# Side-chain requirements of a nanobody against a bacterial HIT domain protein

A binder to this bacterial HIT domain-containing protein faces a mixed chemical problem. The site intersperses aliphatic and aromatic side chains with histidines, charged groups and exposed loop backbone, so covering its nonpolar surface risks burying polar atoms without partners. A structure prediction model supplies every structure and outcome described here, and none is measured.

Target sequence: MKSCIFCDVIAGKLPRTVIFQDTDVIVIKDMYPQAQVHLLVIPKKHISELVEVEDALLTKLFQTIKMIIKQEHIANYRIVNNGKGTAIIDHVHIHILGSVSKHRNL

Starting nanobody (VHH): QVKLEESGGGLVQAGGSLRLSCAASGRTLSTYIVGWFRQTPGKERELVAAIELLVGITHYADSVKGRFTISRDNAKSTVYLQMNSLKPEDTAVYYCAAARGFSPIIYWGPGTQVTVSS

Predicted structure:
């Protein structure tokens, strides 16, 4: 059984600012924001690669992303997933970056 | 520009200890997560331990829990990996890496060899 920082947040072992959660998904503020709005949308199941996420859960992730963007009135946004092996933690997490500069390279 | 450099690797008998250091030069990494990875030939690098430099929160791979301890000295811009009760399967090149939070890794060190003999 793998554990990680996100698994500990989900289990209530690490404090983070939770914006939303249900049985399958948690949304938290990133403690290290890289845009005016920086949220992380995370499946509660520890899955290392986005391509291994089951279709039903993938749908729930994106339904949650849409709901959060509307609810929080997030404008000028980017939605980013960094594939397995690119970040320190290999638990799927999708970034919502809001109020992103119009002159940002990608 | 940041450079990461590992030190403290070497040859040690099973059951022994080593302390690895990852020194950062250049800018301050206070909002970064630093991870120790290891790699054996023919395999992908695997995360061994990580530390959030700002808050000191740590994470460990199950294979090293209870034996390895990651720590930091922010004043010296250095992260440590204390490796106790070493086993032959801990033999690998150990790399430190840094990322701003949960974004992609930006910096890698050149690596240091750890060899654990039986």
């Amino acid at each position: 059984m793998k554990s990680c920082i996100f698994c500990d947040v989900i289990a209530g072992k690490l404090p983070r600012t939770v914006i939303f959660q249900d049985t399958d998904v948690i949304v938290i503020k990133d403690m290290y924001p890289q845009a005016q709005v920086h949220l992380l949308v995370i499946p509660k199941k520890h899955i290392s690669e986005l391509v291994e996420v089951e279709d039903a859960l993938l749908t729930k992730l994106f339904q949650t992303i849409k709901m959060i963007i509307k609810q929080e009135h997030i404008a000028n946004y980017r939605i980013v997933n960094n594939g397995k092996g690119t970040a320190i933690i290999d638990h799927v997490h999708i970034h919502i970056l809001g109020s992103v500069s119009k002159h940002r390279n990608l | 520009q940041v450079k990461l450099e590992e030190s403290g690797g070497g040859l040690v008998q099973a059951g022994g200890s080593l302390r690895l250091s990852c020194a950062a030069s250049g800018r301050t990494l206070s909002t970064y997560i630093v991870g120790w990875f290891r790699q054996t030939p023919g395999k992908e690098r695997e995360l061994v331990a990580a530390i959030e430099l700002l808050v000191g929160i740590t994470h460990y791979a199950d294979s090293v829990k209870g034996r390895f301890t990651i720590s930091r000295d922010n004043a010296k811009s250095t992260v440590y990996l204390q490796m106790n009760s070493l086993k032959p399967e801990d033999t690998a090149v150990y790399y430190c890496a840094a990322a701003r939070g949960f974004s992609p890794i930006i910096y890698w060190g050149p690596g240091t060899q750890v060899t654990v003999s039986s």

Numbering is sequential along each chain and follows no antibody scheme. All substitutions are in the binder, and each mutant is compared with the template, the best design so far.

## 1. p.Phe102Tyr

With p.Phe102Tyr, predicted binding is essentially unchanged, and the substitution is not retained. This CDR3 ring lies against target Ile5, Phe6, Tyr32, Leu40 and Ile89. Tyrosine preserves that packing, reaches target Asp30 and hydrogen-bonds to target Arg16. The new bond may only repay the cost of removing the hydroxyl from water.

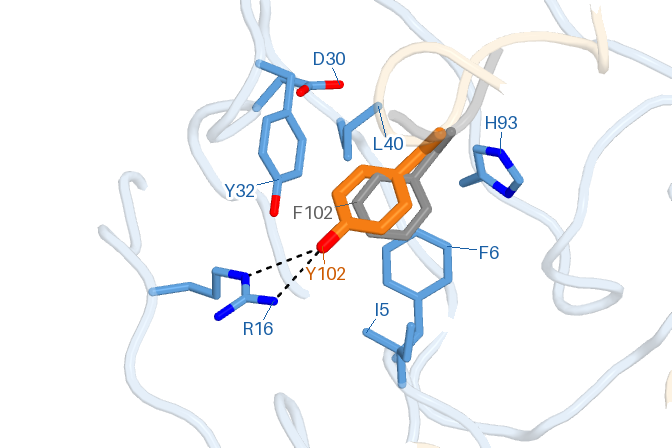
The p.Phe102Tyr substitution near target Phe6, Arg16, Asp30 and Tyr32, with the old side chain gray, the new one orange and target residues blue. Throughout, dashed lines are the polar contacts of just the one model drawn; the discussion ignores those that don't recur across predictions.

## 2. p.Ser103Ile

The CDR3 substitution p.Ser103Ile is predicted to weaken binding greatly. Serine hydrogen-bonds to target Gln34, whereas the mutant cannot be placed reliably on the target. In this template, the loop may need the hydroxyl or lack room for a branched side chain.

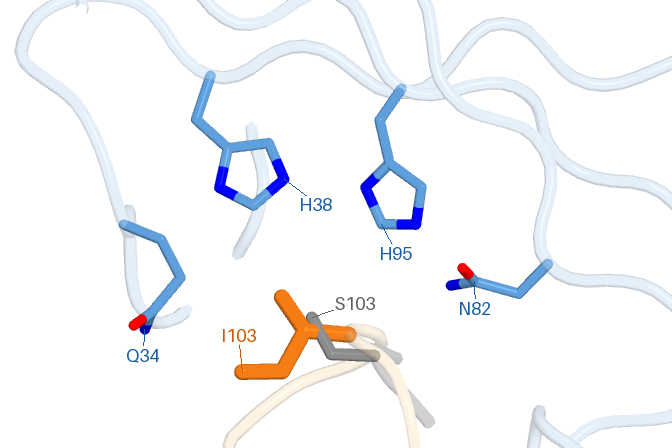
Position 103 in p.Ser103Ile, with target Gln34, His38, Asn82 and His95.

## 3. p.Gly35Leu

Predicted affinity decreases sharply with p.Gly35Leu. The CDR1 glycine only grazes target Ile88, and no dependable complex emerges with leucine. Since binder Ile33, Phe37 and Leu47 also meet Ile88, the absence of a side chain probably leaves it necessary space.

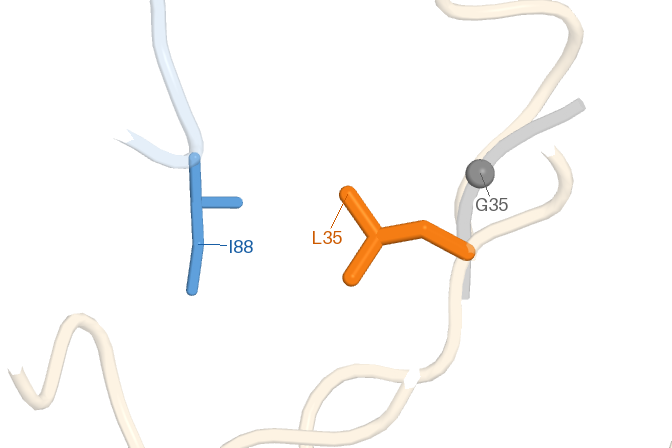
The p.Gly35Leu substitution beside target Ile88.

## 4. p.Arg100Thr

The p.Arg100Thr mutant is far inferior by the score. In CDR3, arginine lies against target Gln34 and hydrogen-bonds to the backbone of target Pro33. Threonine is probably too short to do the same, and the binding mode becomes uncertain.

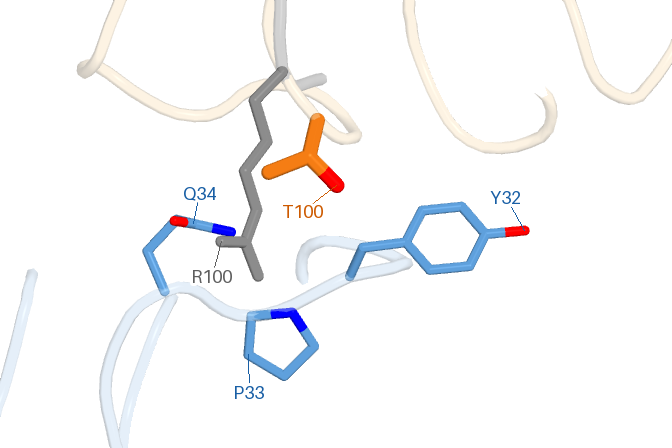
Target Tyr32, Pro33 and Gln34 around p.Arg100Thr.

## 5. p.Phe102Trp + p.Ile105Trp

The modelled interface deteriorates severely with p.Phe102Trp + p.Ile105Trp, leaving no credible placement. In the template, Phe102 occupies its nonpolar pocket, while CDR3 Ile105 covers target Thr86, Ala87 and Ile88 and shares a backbone hydrogen bond with Thr86. The larger indole rings may crowd these surfaces, but their effects cannot be separated.

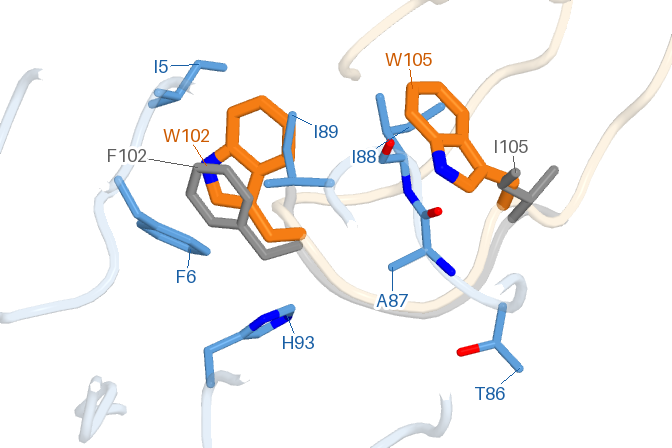
The p.Phe102Trp + p.Ile105Trp mutant laid onto the earlier pose, with target Phe6, Thr86, Ile88 and Ile89.

## 6. p.Ile57Pro + p.Phe102Tyr

Predicted binding is stronger for p.Ile57Pro + p.Phe102Tyr, which becomes the template. CDR2 Pro57 touches target Leu14, as isoleucine did. Tyr102 hydrogen-bonds to target Arg16, and its backbone exchanges target His93 for His95 as a partner. Framework Phe37 gains contact with target Gly85, and framework Leu47 with target Ile89 and Asp90. Hydrogen bonds from binder His59 to target Ser3 and from binder Ile105 to target Thr86 disappear.

Because tyrosine alone was neutral, the gain presumably requires proline, alone or in combination. Its ring may stiffen CDR2 and help reseat the binder.

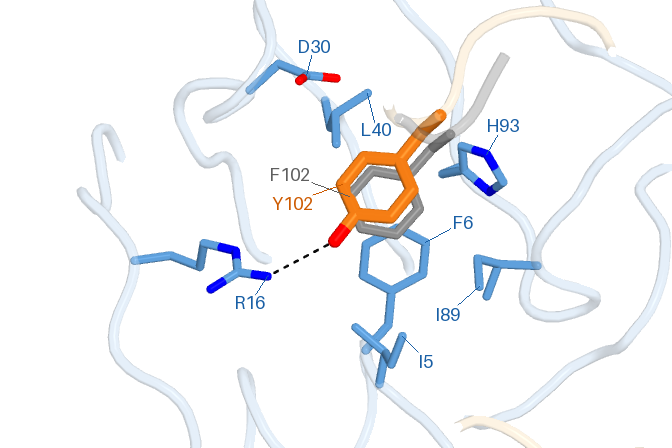
The p.Phe102Tyr substitution of this mutant, with target Phe6, Arg16, Leu40 and Ile89.

## 7. p.Thr31Glu

The p.Thr31Glu mutant is about level with the template by the score and is not carried forward. Both side chains at this CDR1 position rest against target Tyr32, and the carboxylate finds no evident partner.

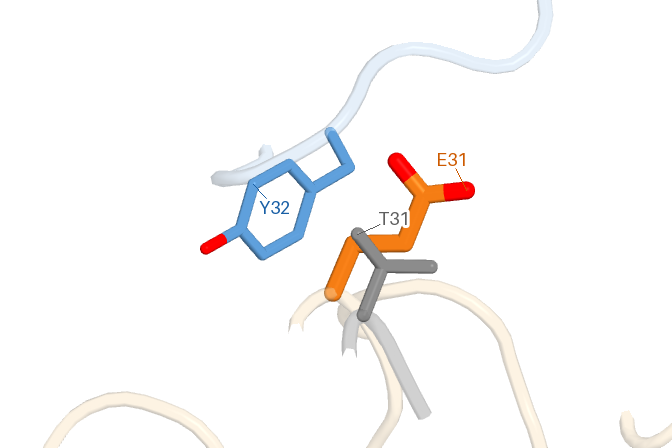
Target Tyr32 next to p.Thr31Glu.

## 8. p.Arg100Tyr

Predicted affinity decreases with p.Arg100Tyr. Arginine now only brushes target Gln34, whereas tyrosine lies against both Gln34 and target Tyr32. Binder Pro104 also gains contacts with target Val80, Asn82 and His95. However, binder Ile105 leaves target Thr86 and Ile88, and binder Tyr102 loses its backbone bond to His95. Local gains seem to come at the expense of the rest of CDR3.

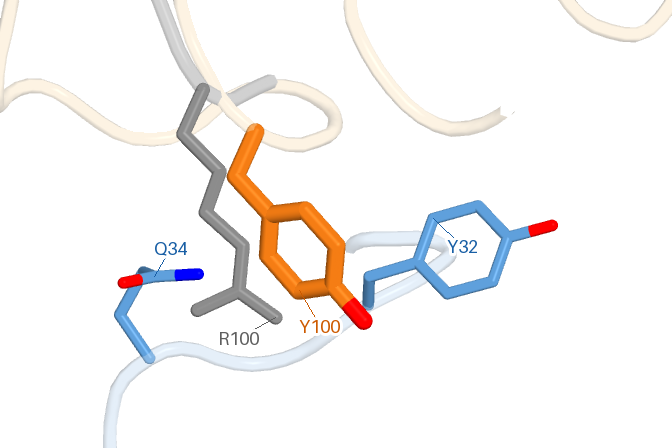
The p.Arg100Tyr substitution with target Tyr32 and Gln34.

## 9. p.Arg100Asn + p.Ile105Val

Together, p.Arg100Asn + p.Ile105Val are predicted to weaken binding. Asn100 makes only glancing contact with target Asp30, Tyr32 and Gln34, and the shorter Val105 no longer rests steadily on target Thr86 and Ile88. Binder Ala99 and His59 lose target Ile88 and Ile89, respectively, although binder Pro104 gains contacts with target Asn82 and His95. A looser hold on this target loop could explain the decline, and either substitution may contribute.

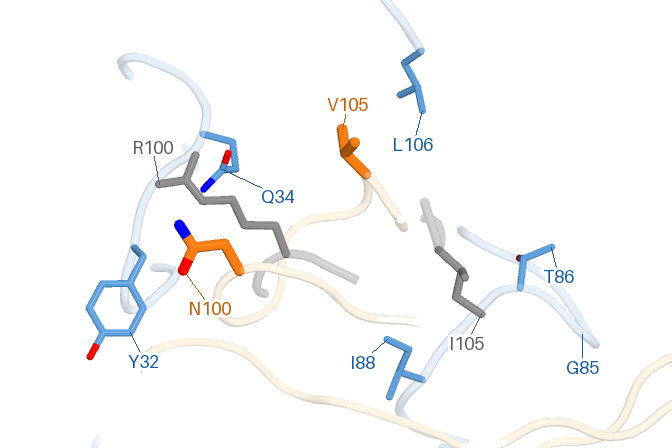
The p.Arg100Asn + p.Ile105Val pair near target Tyr32, Gln34, Thr86 and Ile88.

## 10. p.His59Asp

The p.His59Asp mutant is inferior by the score. The CDR2 histidine contacts target Cys4, Ile5 and Ile89 and hydrogen-bonds to Asp90 and the Ile5 backbone. Aspartate keeps only the packing against Cys4 and Ile5, and its negative charge may be repelled by target Asp90.

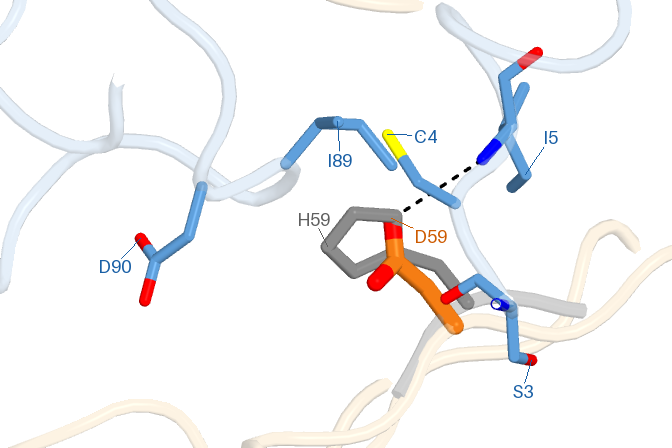
Target Cys4, Ile5, Ile89 and Asp90 around p.His59Asp.

## 11. p.Pro104Asn

The modelled interface improves with p.Pro104Asn, and this mutant becomes the template. Proline sits against target Asn82, which the new asparagine hardly reaches, so the contacts do not explain the gain. Freeing the CDR3 backbone from the proline ring is one possibility.

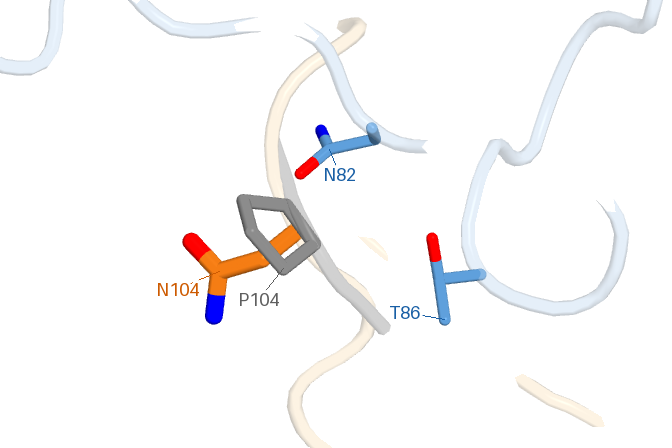
The p.Pro104Asn substitution near target Asn82 and Thr86.

## 12. p.Ala99His

Predicted binding is much weaker for p.Ala99His. The methyl group of this CDR3 alanine meets target Ile88, and histidine yields no trustworthy complex. As at binder position 35, there appears to be little spare room.

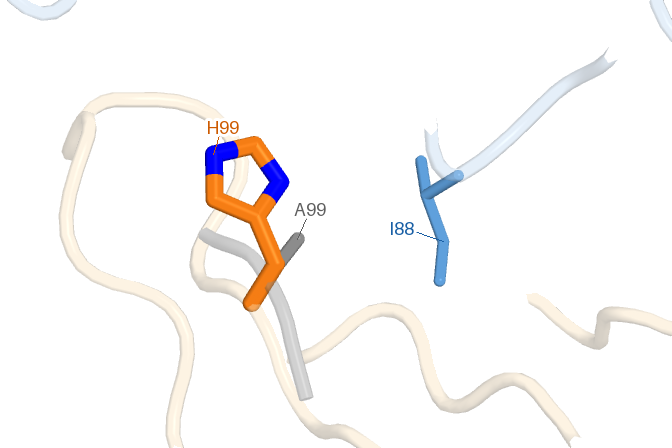
The p.Ala99His mutant laid onto the earlier pose beside target Ile88.

## 13. p.Ile105Ser

With p.Ile105Ser, predicted affinity decreases steeply. Isoleucine covers target Thr86 and Ile88, while serine makes no lasting contact, and binder Tyr102 loses its backbone bond to target His95. A small polar group probably cannot supply the nonpolar surface that steadies this end of CDR3.

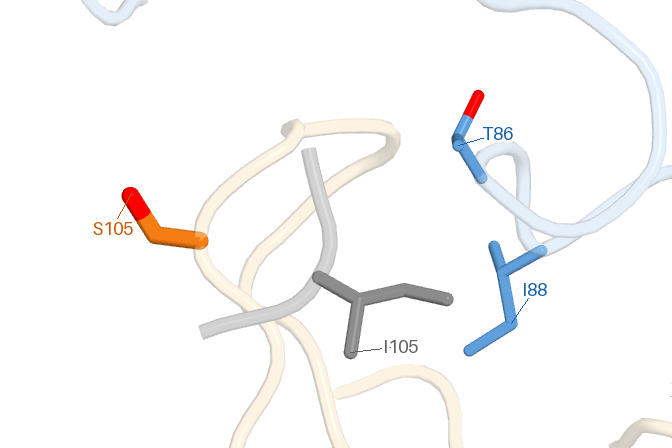
Target Thr86 and Ile88 beside p.Ile105Ser.

## 14. p.Tyr102Asp

The p.Tyr102Asp mutant is far inferior by the score, and its placement is unresolved. Tyrosine combines packing against target Ile5, Phe6, Leu40 and Ile89 with a hydrogen bond to Arg16. Although aspartate could in principle pair with arginine, it would probably leave the pocket underfilled and bury a charge among nonpolar groups.

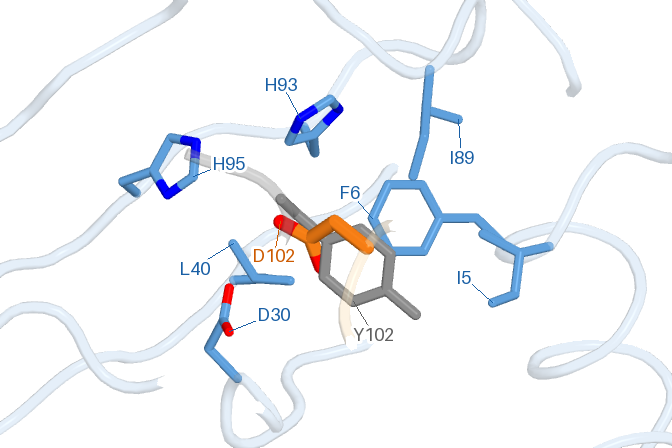
The p.Tyr102Asp substitution among target Ile5, Phe6, Leu40 and Ile89.

## 15. p.Ser103Ile

On the present template, p.Ser103Ile is predicted to strengthen binding, and it is carried forward. Serine touches only target Gln34. Isoleucine extends to His38, Val80, His95 and Leu97 on the target's strands, and its backbone hydrogen-bonds to target Asn82. Binder Glu52 and Tyr102 engage target Tyr32, while binder Thr31 leaves it, and Tyr102 loses target Ile5 and its bond to His95.

The same substitution was strongly unfavorable in mutant 2. The binder has since acquired Pro57, Tyr102 and Asn104, which may position the loop so that isoleucine fits, although their separate roles are unknown.

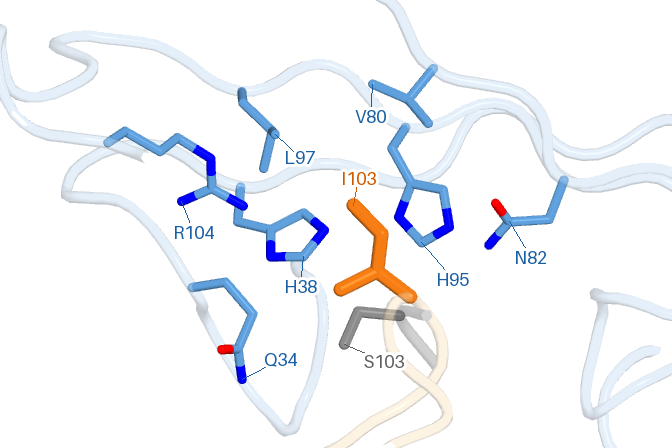
The p.Ser103Ile substitution with target Gln34, His38, Val80, His95 and Leu97.

## 16. p.His59Phe + p.Ile105Tyr

The modelled interface deteriorates markedly with p.His59Phe + p.Ile105Tyr, and no convincing arrangement is found. Phenylalanine cannot reproduce the histidine's side-chain hydrogen bonds near target Ile5 and Asp90, and tyrosine may be too large for the seat on target Thr86 and Ile88. Either could be responsible.

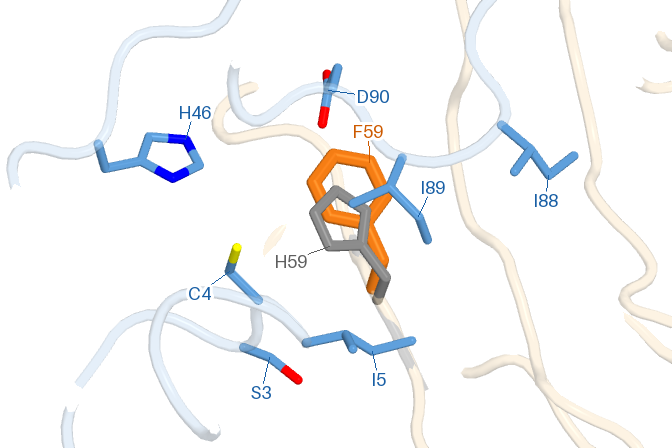
The p.His59Phe + p.Ile105Tyr mutant laid onto the earlier pose, with target Ile5, Ile88, Ile89 and Asp90.

## 17. p.Glu52Ala

The CDR2 substitution p.Glu52Ala is predicted to weaken binding severely. Glutamate forms a salt bridge with target Arg16, hydrogen-bonds to target Tyr32 and lies against target Ile5. Alanine offers neither the charge nor the reach, which probably explains why the mutant has no well-defined binding mode.

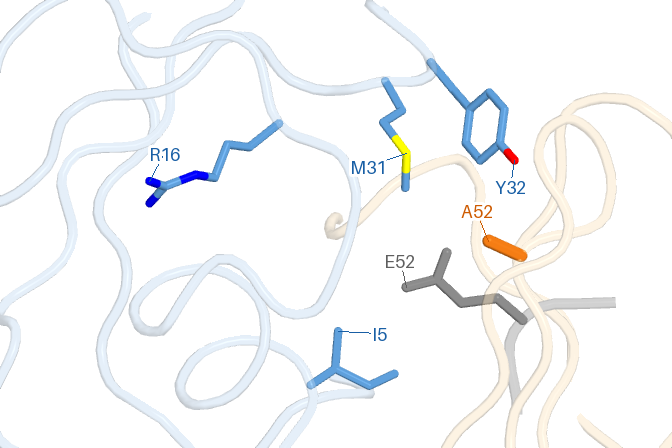
Target Ile5, Arg16 and Tyr32 around p.Glu52Ala.

## 18. p.His59Ile

Predicted binding is far weaker with p.His59Ile, for which the model cannot settle on a complex. Isoleucine might suit target Ile5 and Ile89, but its side chain cannot hydrogen-bond to Asp90 or the nearby backbone. Together with the aspartate result, this suggests that the position needs both packing and suitably matched polar groups.

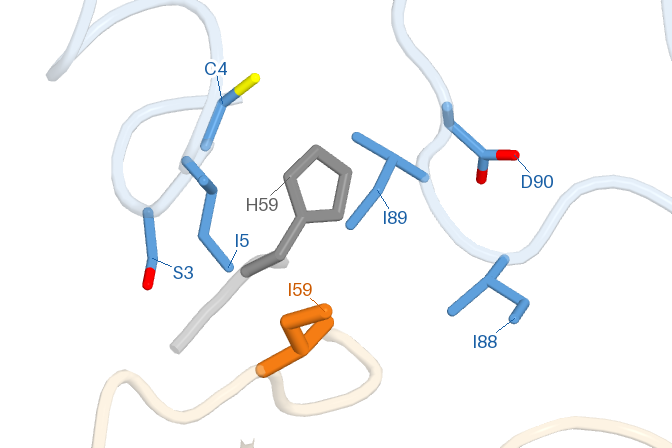
The p.His59Ile substitution near target Cys4, Ile5, Ile89 and Asp90.

## The best design and the requirements of the site

The best design is mutant 15, which carries p.Ile57Pro + p.Phe102Tyr + p.Ser103Ile + p.Pro104Asn. It is far superior to the starting nanobody by the score, and its interface is predicted with confidence.

Final sequence: QVKLEESGGGLVQAGGSLRLSCAASGRTLSTYIVGWFRQTPGKERELVAAIELLVGPTHYADSVKGRFTISRDNAKSTVYLQMNSLKPEDTAVYYCAAARGYINIIYWGPGTQVTVSS

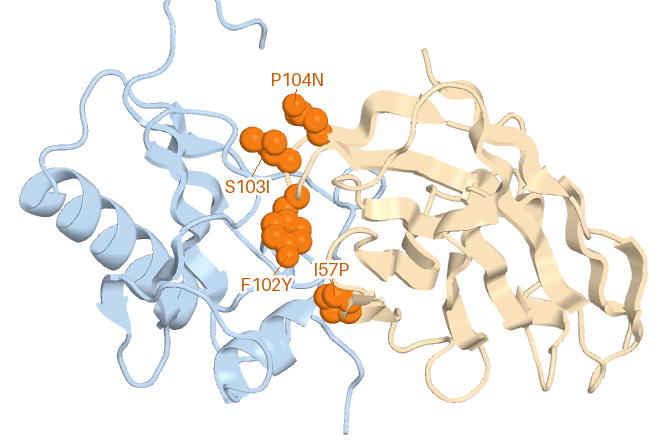
The whole final complex, with the target pale blue, the binder pale orange and side chains that differ from the start as orange spheres.

In CDR3, the predictions favor a phenylalanine-sized ring at position 102 against target Phe6, Tyr32, Leu40 and Ile89, with tyrosine also reaching Arg16. Isoleucine at 103 covers target Val80, His95 and Leu97, but is favored only in the background of Pro57, Tyr102 and Asn104. Arginine remains preferred at 100, beside target Gln34.

In CDR2, they favor Glu52 opposite target Arg16 and Tyr32, and the hydrogen-bonding ring of His59 between target Ile5 and Asp90. Target Ile88 appears to need a close nonpolar cradle, formed by binder Ile33, Phe37, Leu47, Ala99 and Ile105, with Gly35 leaving room.

The changes to avoid, according to the models, are added bulk at binder positions 35 and 99, loss of the carboxylate at 52, an acidic or purely nonpolar side chain at 59, aspartate at 102 and a small polar residue at 105. Large aromatics at 105 and tryptophan at 102 are also suspect, although they appear only in double mutants.